# A nanobody interface on an ANTAR domain-containing protein

## The starting interface

The starting design was a nanobody (VHH) set against a largely helical surface of its target, an ANTAR domain-containing protein from Geodermatophilaceae. All structures and binding outcomes described here came from calculation rather than experiment.

Target sequence: MSSPALSRTRTVRSLRDGGPLPGAPSDRSPADGAELVETLTREVEQLRAAMASRATIEQAKGMLMLLTGCGEQVAFELLAHMSSHTHRKVRDVAEAITASACGHGRLPEDLSTILRDACPPEHRGG

Starting design: QVQLVESGGGLVQAGGSLRLSCAASGSISSLDYMGWYRQAPGKQRELVAVIFKNDDTYYADSVEGRSTISSDNAKNTVYLQLSSLKPEDTAVYYCNALKGSFGLLSRRYNYWGQGTQVTVSS

Structure prediction before any mutation:
Amino acid sequence: MSSPALSRTRTVRSLRDGGPLPGAPSDRSPADGAELVETLTREVEQLRAAMASRATIEQAKGMLMLLTGCGEQVAFELLAHMSSHTHRKVRDVAEAITASACGHGRLPEDLSTILRDACPPEHRGG
Amino acid sequence: QVQLVESGGGLVQAGGSLRLSCAASGSISSLDYMGWYRQAPGKQRELVAVIFKNDDTYYADSVEGRSTISSDNAKNTVYLQLSSLKPEDTAVYYCNALKGSFGLLSRRYNYWGQGTQVTVSS
Repeated sequence: MSSPALSRTRTVRSLRDGGPLPGAPSDRSPADGAELVETLTREVEQLRAAMASRATIEQAKGMLMLLTGCGEQVAFELLAHMSSHTHRKVRDVAEAITASACGHGRLPEDLSTILRDACPPEHRGG
Repeated sequence: QVQLVESGGGLVQAGGSLRLSCAASGSISSLDYMGWYRQAPGKQRELVAVIFKNDDTYYADSVEGRSTISSDNAKNTVYLQLSSLKPEDTAVYYCNALKGSFGLLSRRYNYWGQGTQVTVSS
């Protein structure tokens, strides 16, 4: 005669076996609908933020390719290094590059130094 | 040096989800980013997702909206959550880390794991 384990009777698993079983459509309540809307709203906001960040980075990559004569992958790696080395967010580095290209001031000196060293003069044009 | 150990690959049905993990060790304090590339048979290796040192992220168009890259800095581990998987996501997925040196000498050191197979059946 085996005794069942007893300290686990208080686990929420049996009362809250509400892992995301696909709910039957007829079982949805107004609260489930509101929860779904909030989830979708959050996902849309996250996607919008991701799209904006990617666009800024793509613009900076293109400008770095033009300024240094290096390829796209090298430009991406350079952007990451500028971010890491100067302790700036990648988006902030990308924005600084874009602003400099638009005549809104010069790049910060630490960023400018990295750019000069990344593409020596004999590789300009290539 | 930097060592990268991948896990989490496998066979999954289309529409399913998978979480890949990559643990980094060694001289990792100077990494510029960690991320994931993939290579399908007969194709070139392509970027999937990257997480930068300050936690900004970057995704390839093909996985935008279907993937999330994240890090656990306490464990020096980077995760890639893939969802809504499609047969064209079938590939060997490689963890990658970049250690750049753009000071006096412009050098880029890419470190790679051995790869983990992800297979999405239709």

Residues are numbered sequentially along each chain, not by an antibody scheme. Binder residues Y33, L47, V50, F52 and Y58 gathered around target F76. In the first binding loop, CDR1, D32 lay against target A80, H81 and S84. In CDR2, D56 formed salt bridges with target K89 and R91. From CDR3, F102 rested on target E77, L78, H81 and A118, while R108 paired with the charge of E77.

## CDR3 and CDR1 around target E77 and H81

The first step, F102V, put a small branched side chain in place of the ring that covered target E77, L78, H81 and A118. Predicted binding was reduced relative to the starting design. The binder shifted, and the valine only grazed target H85. Binder L105 reached target A118, but binder R108 left target V74. Valine was probably too short to fill the surface the ring had occupied.

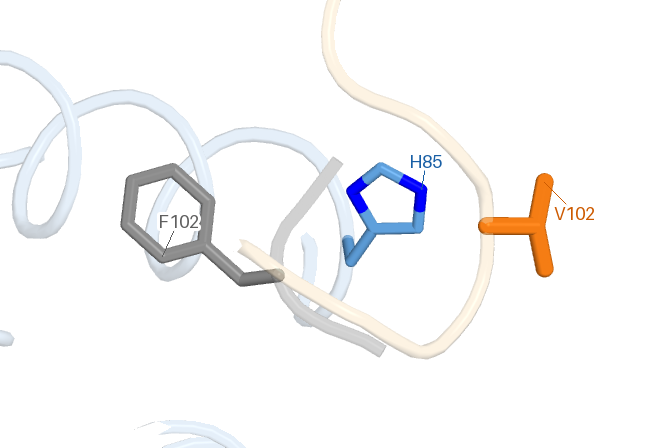
F102V beside target H85, with the old binder laid onto the new pose; close-ups show the old side chain in gray, the new one in orange and target residues in blue. Throughout, dashed lines are the polar contacts of just the one model drawn; only those that persist from model to model count as bonds in the text.

G103Y added a ring where the binder's glycine had made glancing contact with target D117. Predicted binding was essentially unchanged, and the edit was not kept. The tyrosine engaged D117 just as lightly. Binder L105 gained a backbone hydrogen bond with target A118, while binder D56 lost its salt bridge with target K89, changes that may have offset each other.

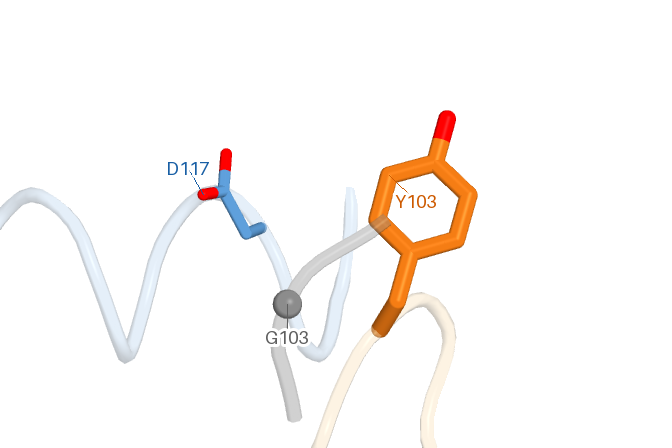
G103Y and target D117, with the old binder superimposed on the new pose.

In CDR1, D32Y replaced an aspartate that lay against target A80, H81 and S84 and hydrogen-bonded to H81 and S84. The calculation disfavored it. Tyrosine kept the packing and the bond to H81 but lost the bond to S84, and binder F102 came away from target E77 and L78. A compact polar side chain may fit here better than a bulky ring.

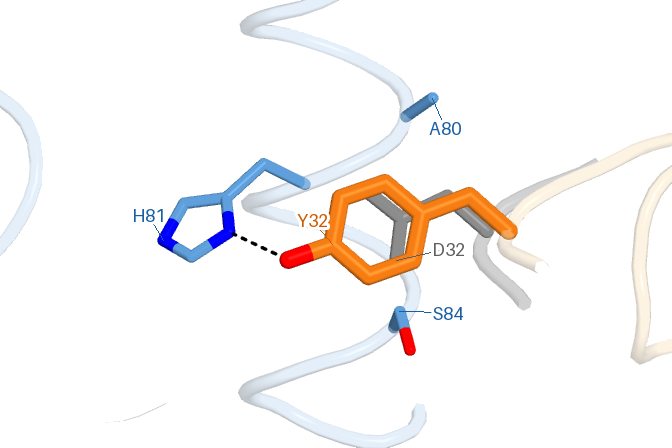
D32Y with target A80, H81 and S84.

Binder N110 only brushed target E77, and N110R gave this position greater reach and a positive charge. The result was a predicted loss. The arginine did form a salt bridge with E77, but binder D56 lost its bridges to target K89 and R91. A favorable local charge pair apparently failed to repay the disturbance elsewhere.

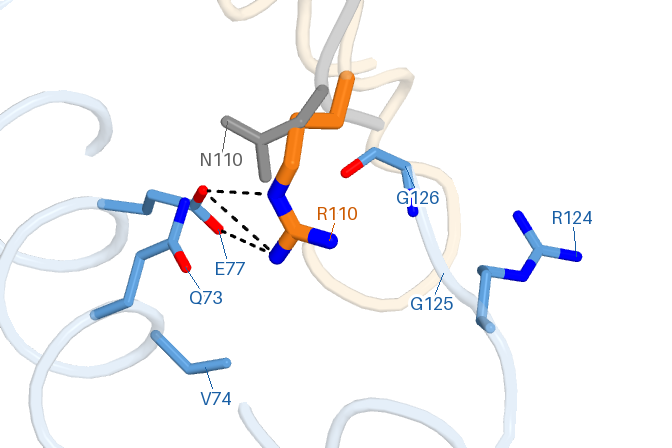
N110R with target Q73, V74, E77 and R124 to G126, the old binder overlaid on the new pose.

D32S/Y33S changed both the binder aspartate bonded to target H81 and S84 and the adjacent tyrosine, which lay on target F76 and A80. Predicted binding fell sharply. The variant could not be placed reliably on the target, so its contacts were unknown. Serine plausibly offered too little surface, although the effects of the edits could not be separated.

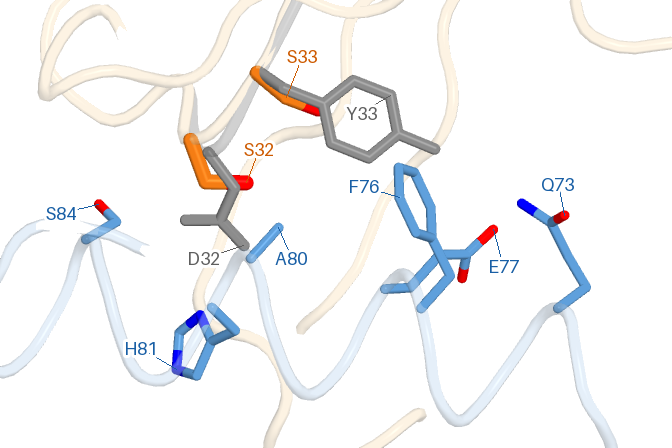
D32S/Y33S laid onto the earlier design's pose, with target Q73, F76, E77, A80, H81 and S84.

F102N exchanged the ring on target E77, L78, H81 and A118 for a polar amide. This variant was expected to be a weaker binder. Asparagine made only marginal contact with H81, and binder R108 again left target V74. Together with the valine result, this suggested that the patch needed a large hydrophobic group to cover it.

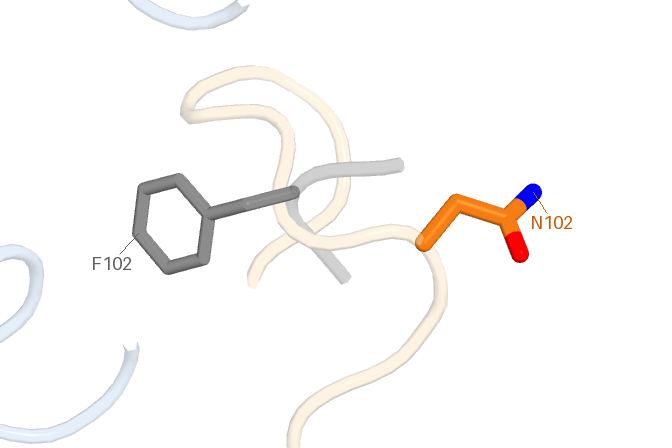
F102N with the old binder laid onto the new pose and no target residue near enough to draw.

L31V shortened a binder residue that scarcely reached target S84. The calculation showed no clear preference. Valine had no persistent contact with the target, and binder F102 lost its packing on target A118. Position 31 probably contributed little directly.

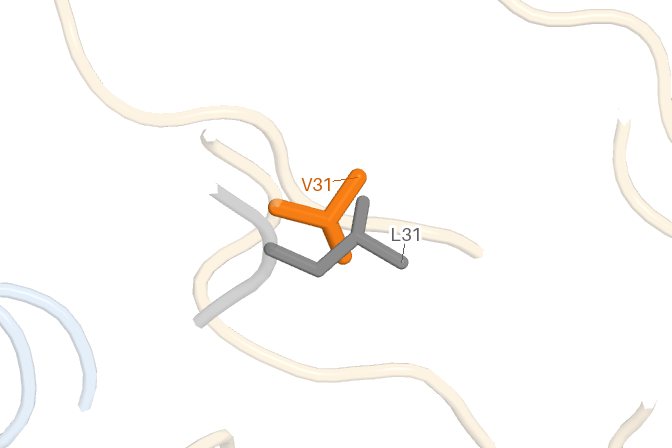
L31V, with no target residue close enough to be shown.

D32N/Y33N placed amides at the CDR1 positions that together met target F76, A80, H81 and S84. A large predicted loss followed, and no dependable binding arrangement emerged. Asparagine preserves roughly the shape of aspartate, so the lost charge, the lost tyrosine ring or both may have been responsible, as with the serine pair. The starting design remained the running best.

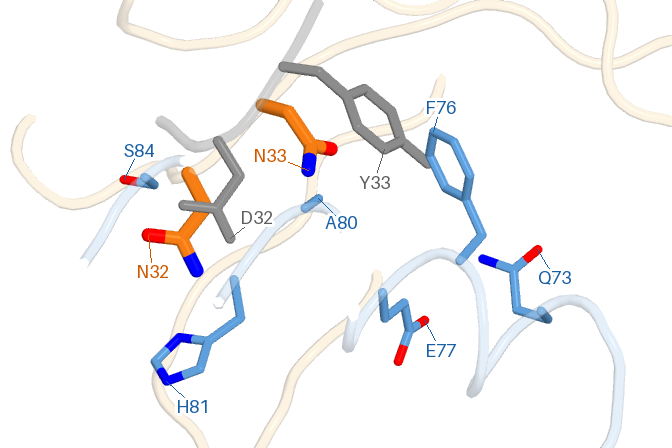
D32N/Y33N with target Q73, F76, E77, A80, H81 and S84.

## The CDR2 flank and CDR3

Y58H/L98R altered separate parts of the binder. Y58 had packed against target R54, I57 and F76 and hydrogen-bonded to E58 and K61, while L98 had touched target E77. The pair was strongly disfavored by the calculation, which left the binder's position uncertain. Histidine may have lacked the reach of tyrosine, or arginine may have crowded the interface despite the nearby acid. Neither edit was tested alone.

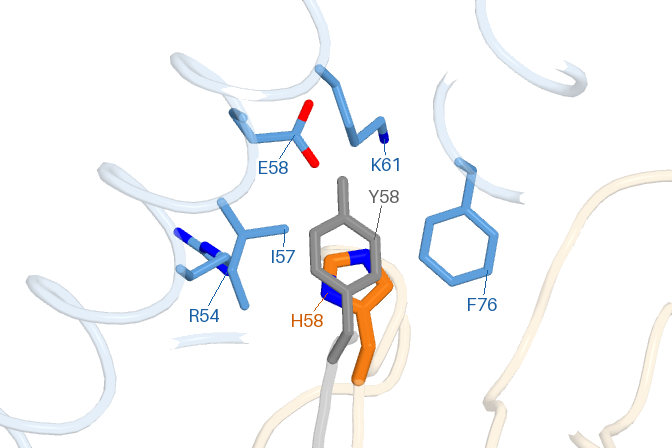
Y58H among target R54, I57, E58, K61 and F76.

D56E/L104F lengthened the binder acid that paired with target K89 and R91 and bonded to the backbone of V90. It also enlarged a leucine that only skimmed target D117. Predicted binding improved, and this variant became the running best, carrying both edits forward.

Binder E56 packed against target K89 and V90 and hydrogen-bonded to the backbone of V90 and R91, without the former salt bridges. Binder F104 settled on target E77, L78, H81 and A118, the patch previously held by binder F102, which withdrew from E77 and L78. The longer acid may have suited the target loop, or the new ring may have covered the patch more effectively, but the gain could not be assigned to either alone.

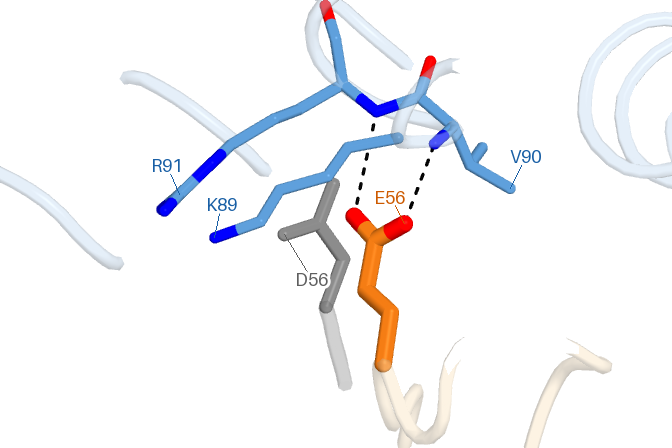
D56E beside target K89, V90 and R91.

On this new background, R108Y replaced the arginine that rested on target V74 and formed a salt bridge with E77. Predicted binding was greatly reduced. The tyrosine lay on target L78 and H81 instead, the binder shifted, and its F104 lost contact with E77. Removing the charge pair probably loosened an anchor for CDR3, and the added ring may have competed with F104 for space.

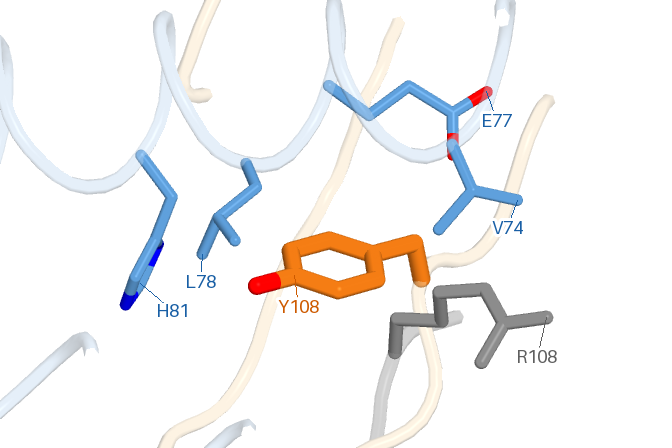
R108Y with target V74, E77, L78 and H81.

Y59L/L98I changed a binder tyrosine whose backbone bonded to target R54, along with the leucine against target E77. The variant was expected to bind more weakly than the running best. Both contacts survived, although the backbone hydrogen bond between binder G103 and target D117 disappeared. The contacts at the edited positions did not explain the loss, and either edit could have caused it.

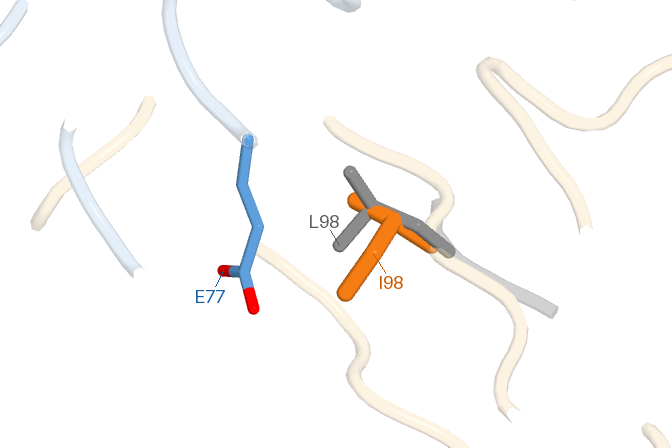
L98I next to target E77.

## The CDR3 tip near target D117

G103R placed a long, charged side chain on a binder residue whose backbone bonded to that of target D117. Predicted binding stayed about level, and glycine was retained. Arginine gave up that bond and made only faint contact with target D117, A118 and P120. Like tyrosine earlier, it seemed to be tolerated without finding a useful partner.

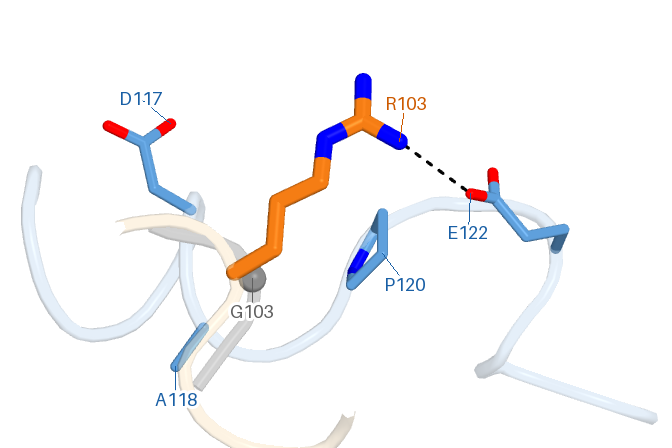
G103R with target D117, A118, P120 and E122.

F102T removed a ring that, in the running best, lay against target D117. The calculation rated the variant about the same, and it was not adopted. Threonine hardly touched D117, and binder L105 lost its backbone bond with target A118. The contrast with F102V and F102N probably reflected the background: once binder F104 covered the patch around target L78, a ring at position 102 mattered less.

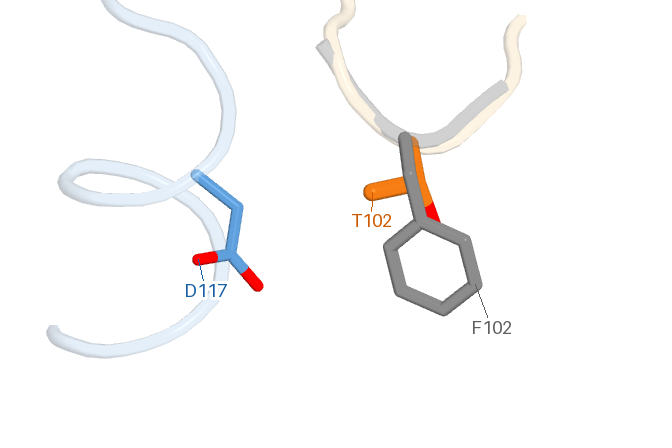
F102T beside target D117.

S106I introduced a hydrophobic side chain where the binder's serine just reached target P120. There was no appreciable predicted gain or loss, so the running best stood. Isoleucine packed against target P120 and H123, and binder F104 gained a backbone bond with target A118, while binder L105 left target C119. Extra packing near the end of the target chain may have been worth little.

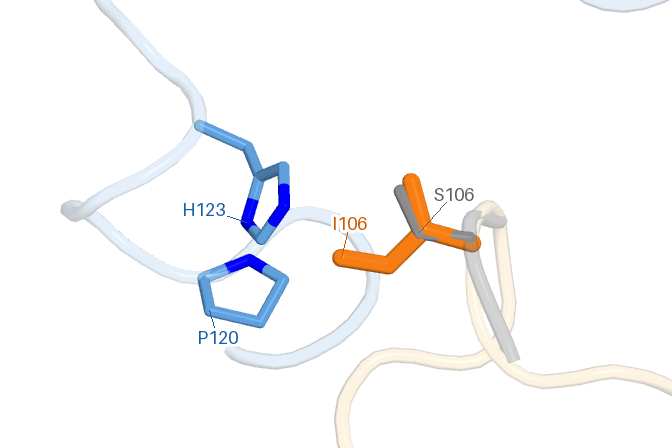
S106I with target P120 and H123.

## The CDR3 base opposite target E77 and H81

L98F substituted an aromatic ring for the leucine on target E77. The edit brought a predicted gain and joined D56E/L104F in the running best. Phenylalanine still lay on E77, but the surrounding contacts changed. Binder G100 gained a backbone hydrogen bond to target H81, and binder Y58 recovered its bond to target K61. Binder D32 exchanged contact with H81 for packing on target A80, while binder Y33 left E77. The larger, flat side chain may have filled the space better and reseated the neighboring loops.

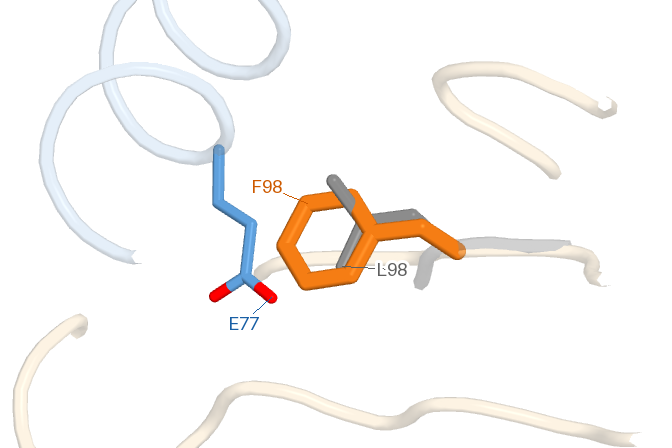
L98F against target E77.

G100D added an acidic side chain to the glycine whose backbone now bonded to target H81. The variant was expected to be a much weaker binder and was set aside. Aspartate both touched and hydrogen-bonded to H81, yet binder D32 lost its packing on target A80 and S84, and binder Y33 lost a hydrogen bond to target Q73. Glycine's small size or backbone freedom may have allowed CDR1 and CDR3 to engage together.

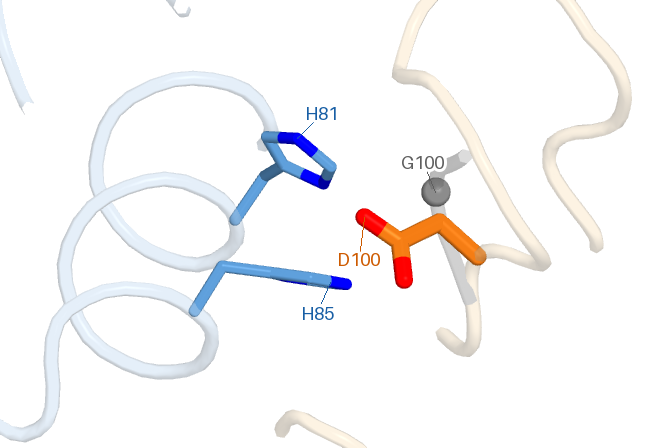
G100D with target H81 and H85.

## The interface as a whole

The best design overall was D56E/L98F/L104F. It was predicted to bind far better than the starting design, and its interface was modelled with confidence.

Final design: QVQLVESGGGLVQAGGSLRLSCAASGSISSLDYMGWYRQAPGKQRELVAVIFKNDETYYADSVEGRSTISSDNAKNTVYLQLSSLKPEDTAVYYCNAFKGSFGFLSRRYNYWGQGTQVTVSS

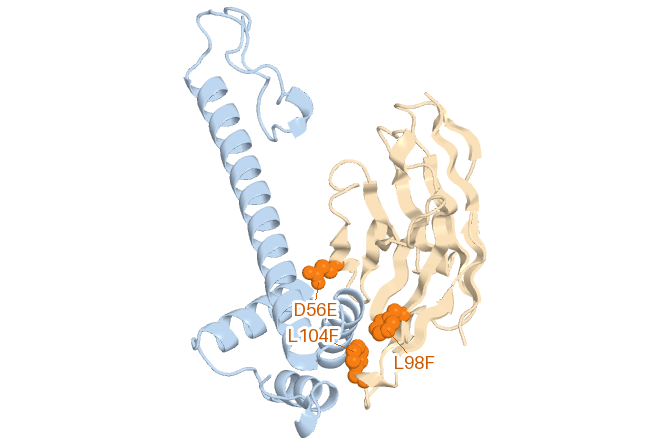
The whole final complex, with the target in pale blue, the binder in pale orange and side chains that differ from the start as orange spheres.

The predictions favored a binder that enclosed target F76 with aromatic and aliphatic side chains, supplied here by Y33, L47, V50, F52 and Y58, although none of these was edited alone. They also favored a ring on the patch formed by target E77, L78, H81 and A118, provided first by binder F102 and later by F104. Around target E77, the preferred binder residues were phenylalanine at 98 and a positively charged arginine at 108. A compact aspartate at binder position 32 served target S84, and glycine at 100 suited the approach to target H81. Glutamate at binder position 56, favored only in combination with L104F, reached the backbone of target V90 and R91.

Binder positions 31, 103 and 106 tolerated the replacements tried, as did 102 once F104 was present. The predictions argued against shrinking the ring that covered the target L78 patch, replacing binder D32 and Y33 together with small neutral residues, or introducing D32Y, G100D or R108Y. N110R and the pairs Y58H/L98R and Y59L/L98I were also disfavored. A new local contact, even a salt bridge, did not ensure a predicted gain when established contacts elsewhere were lost.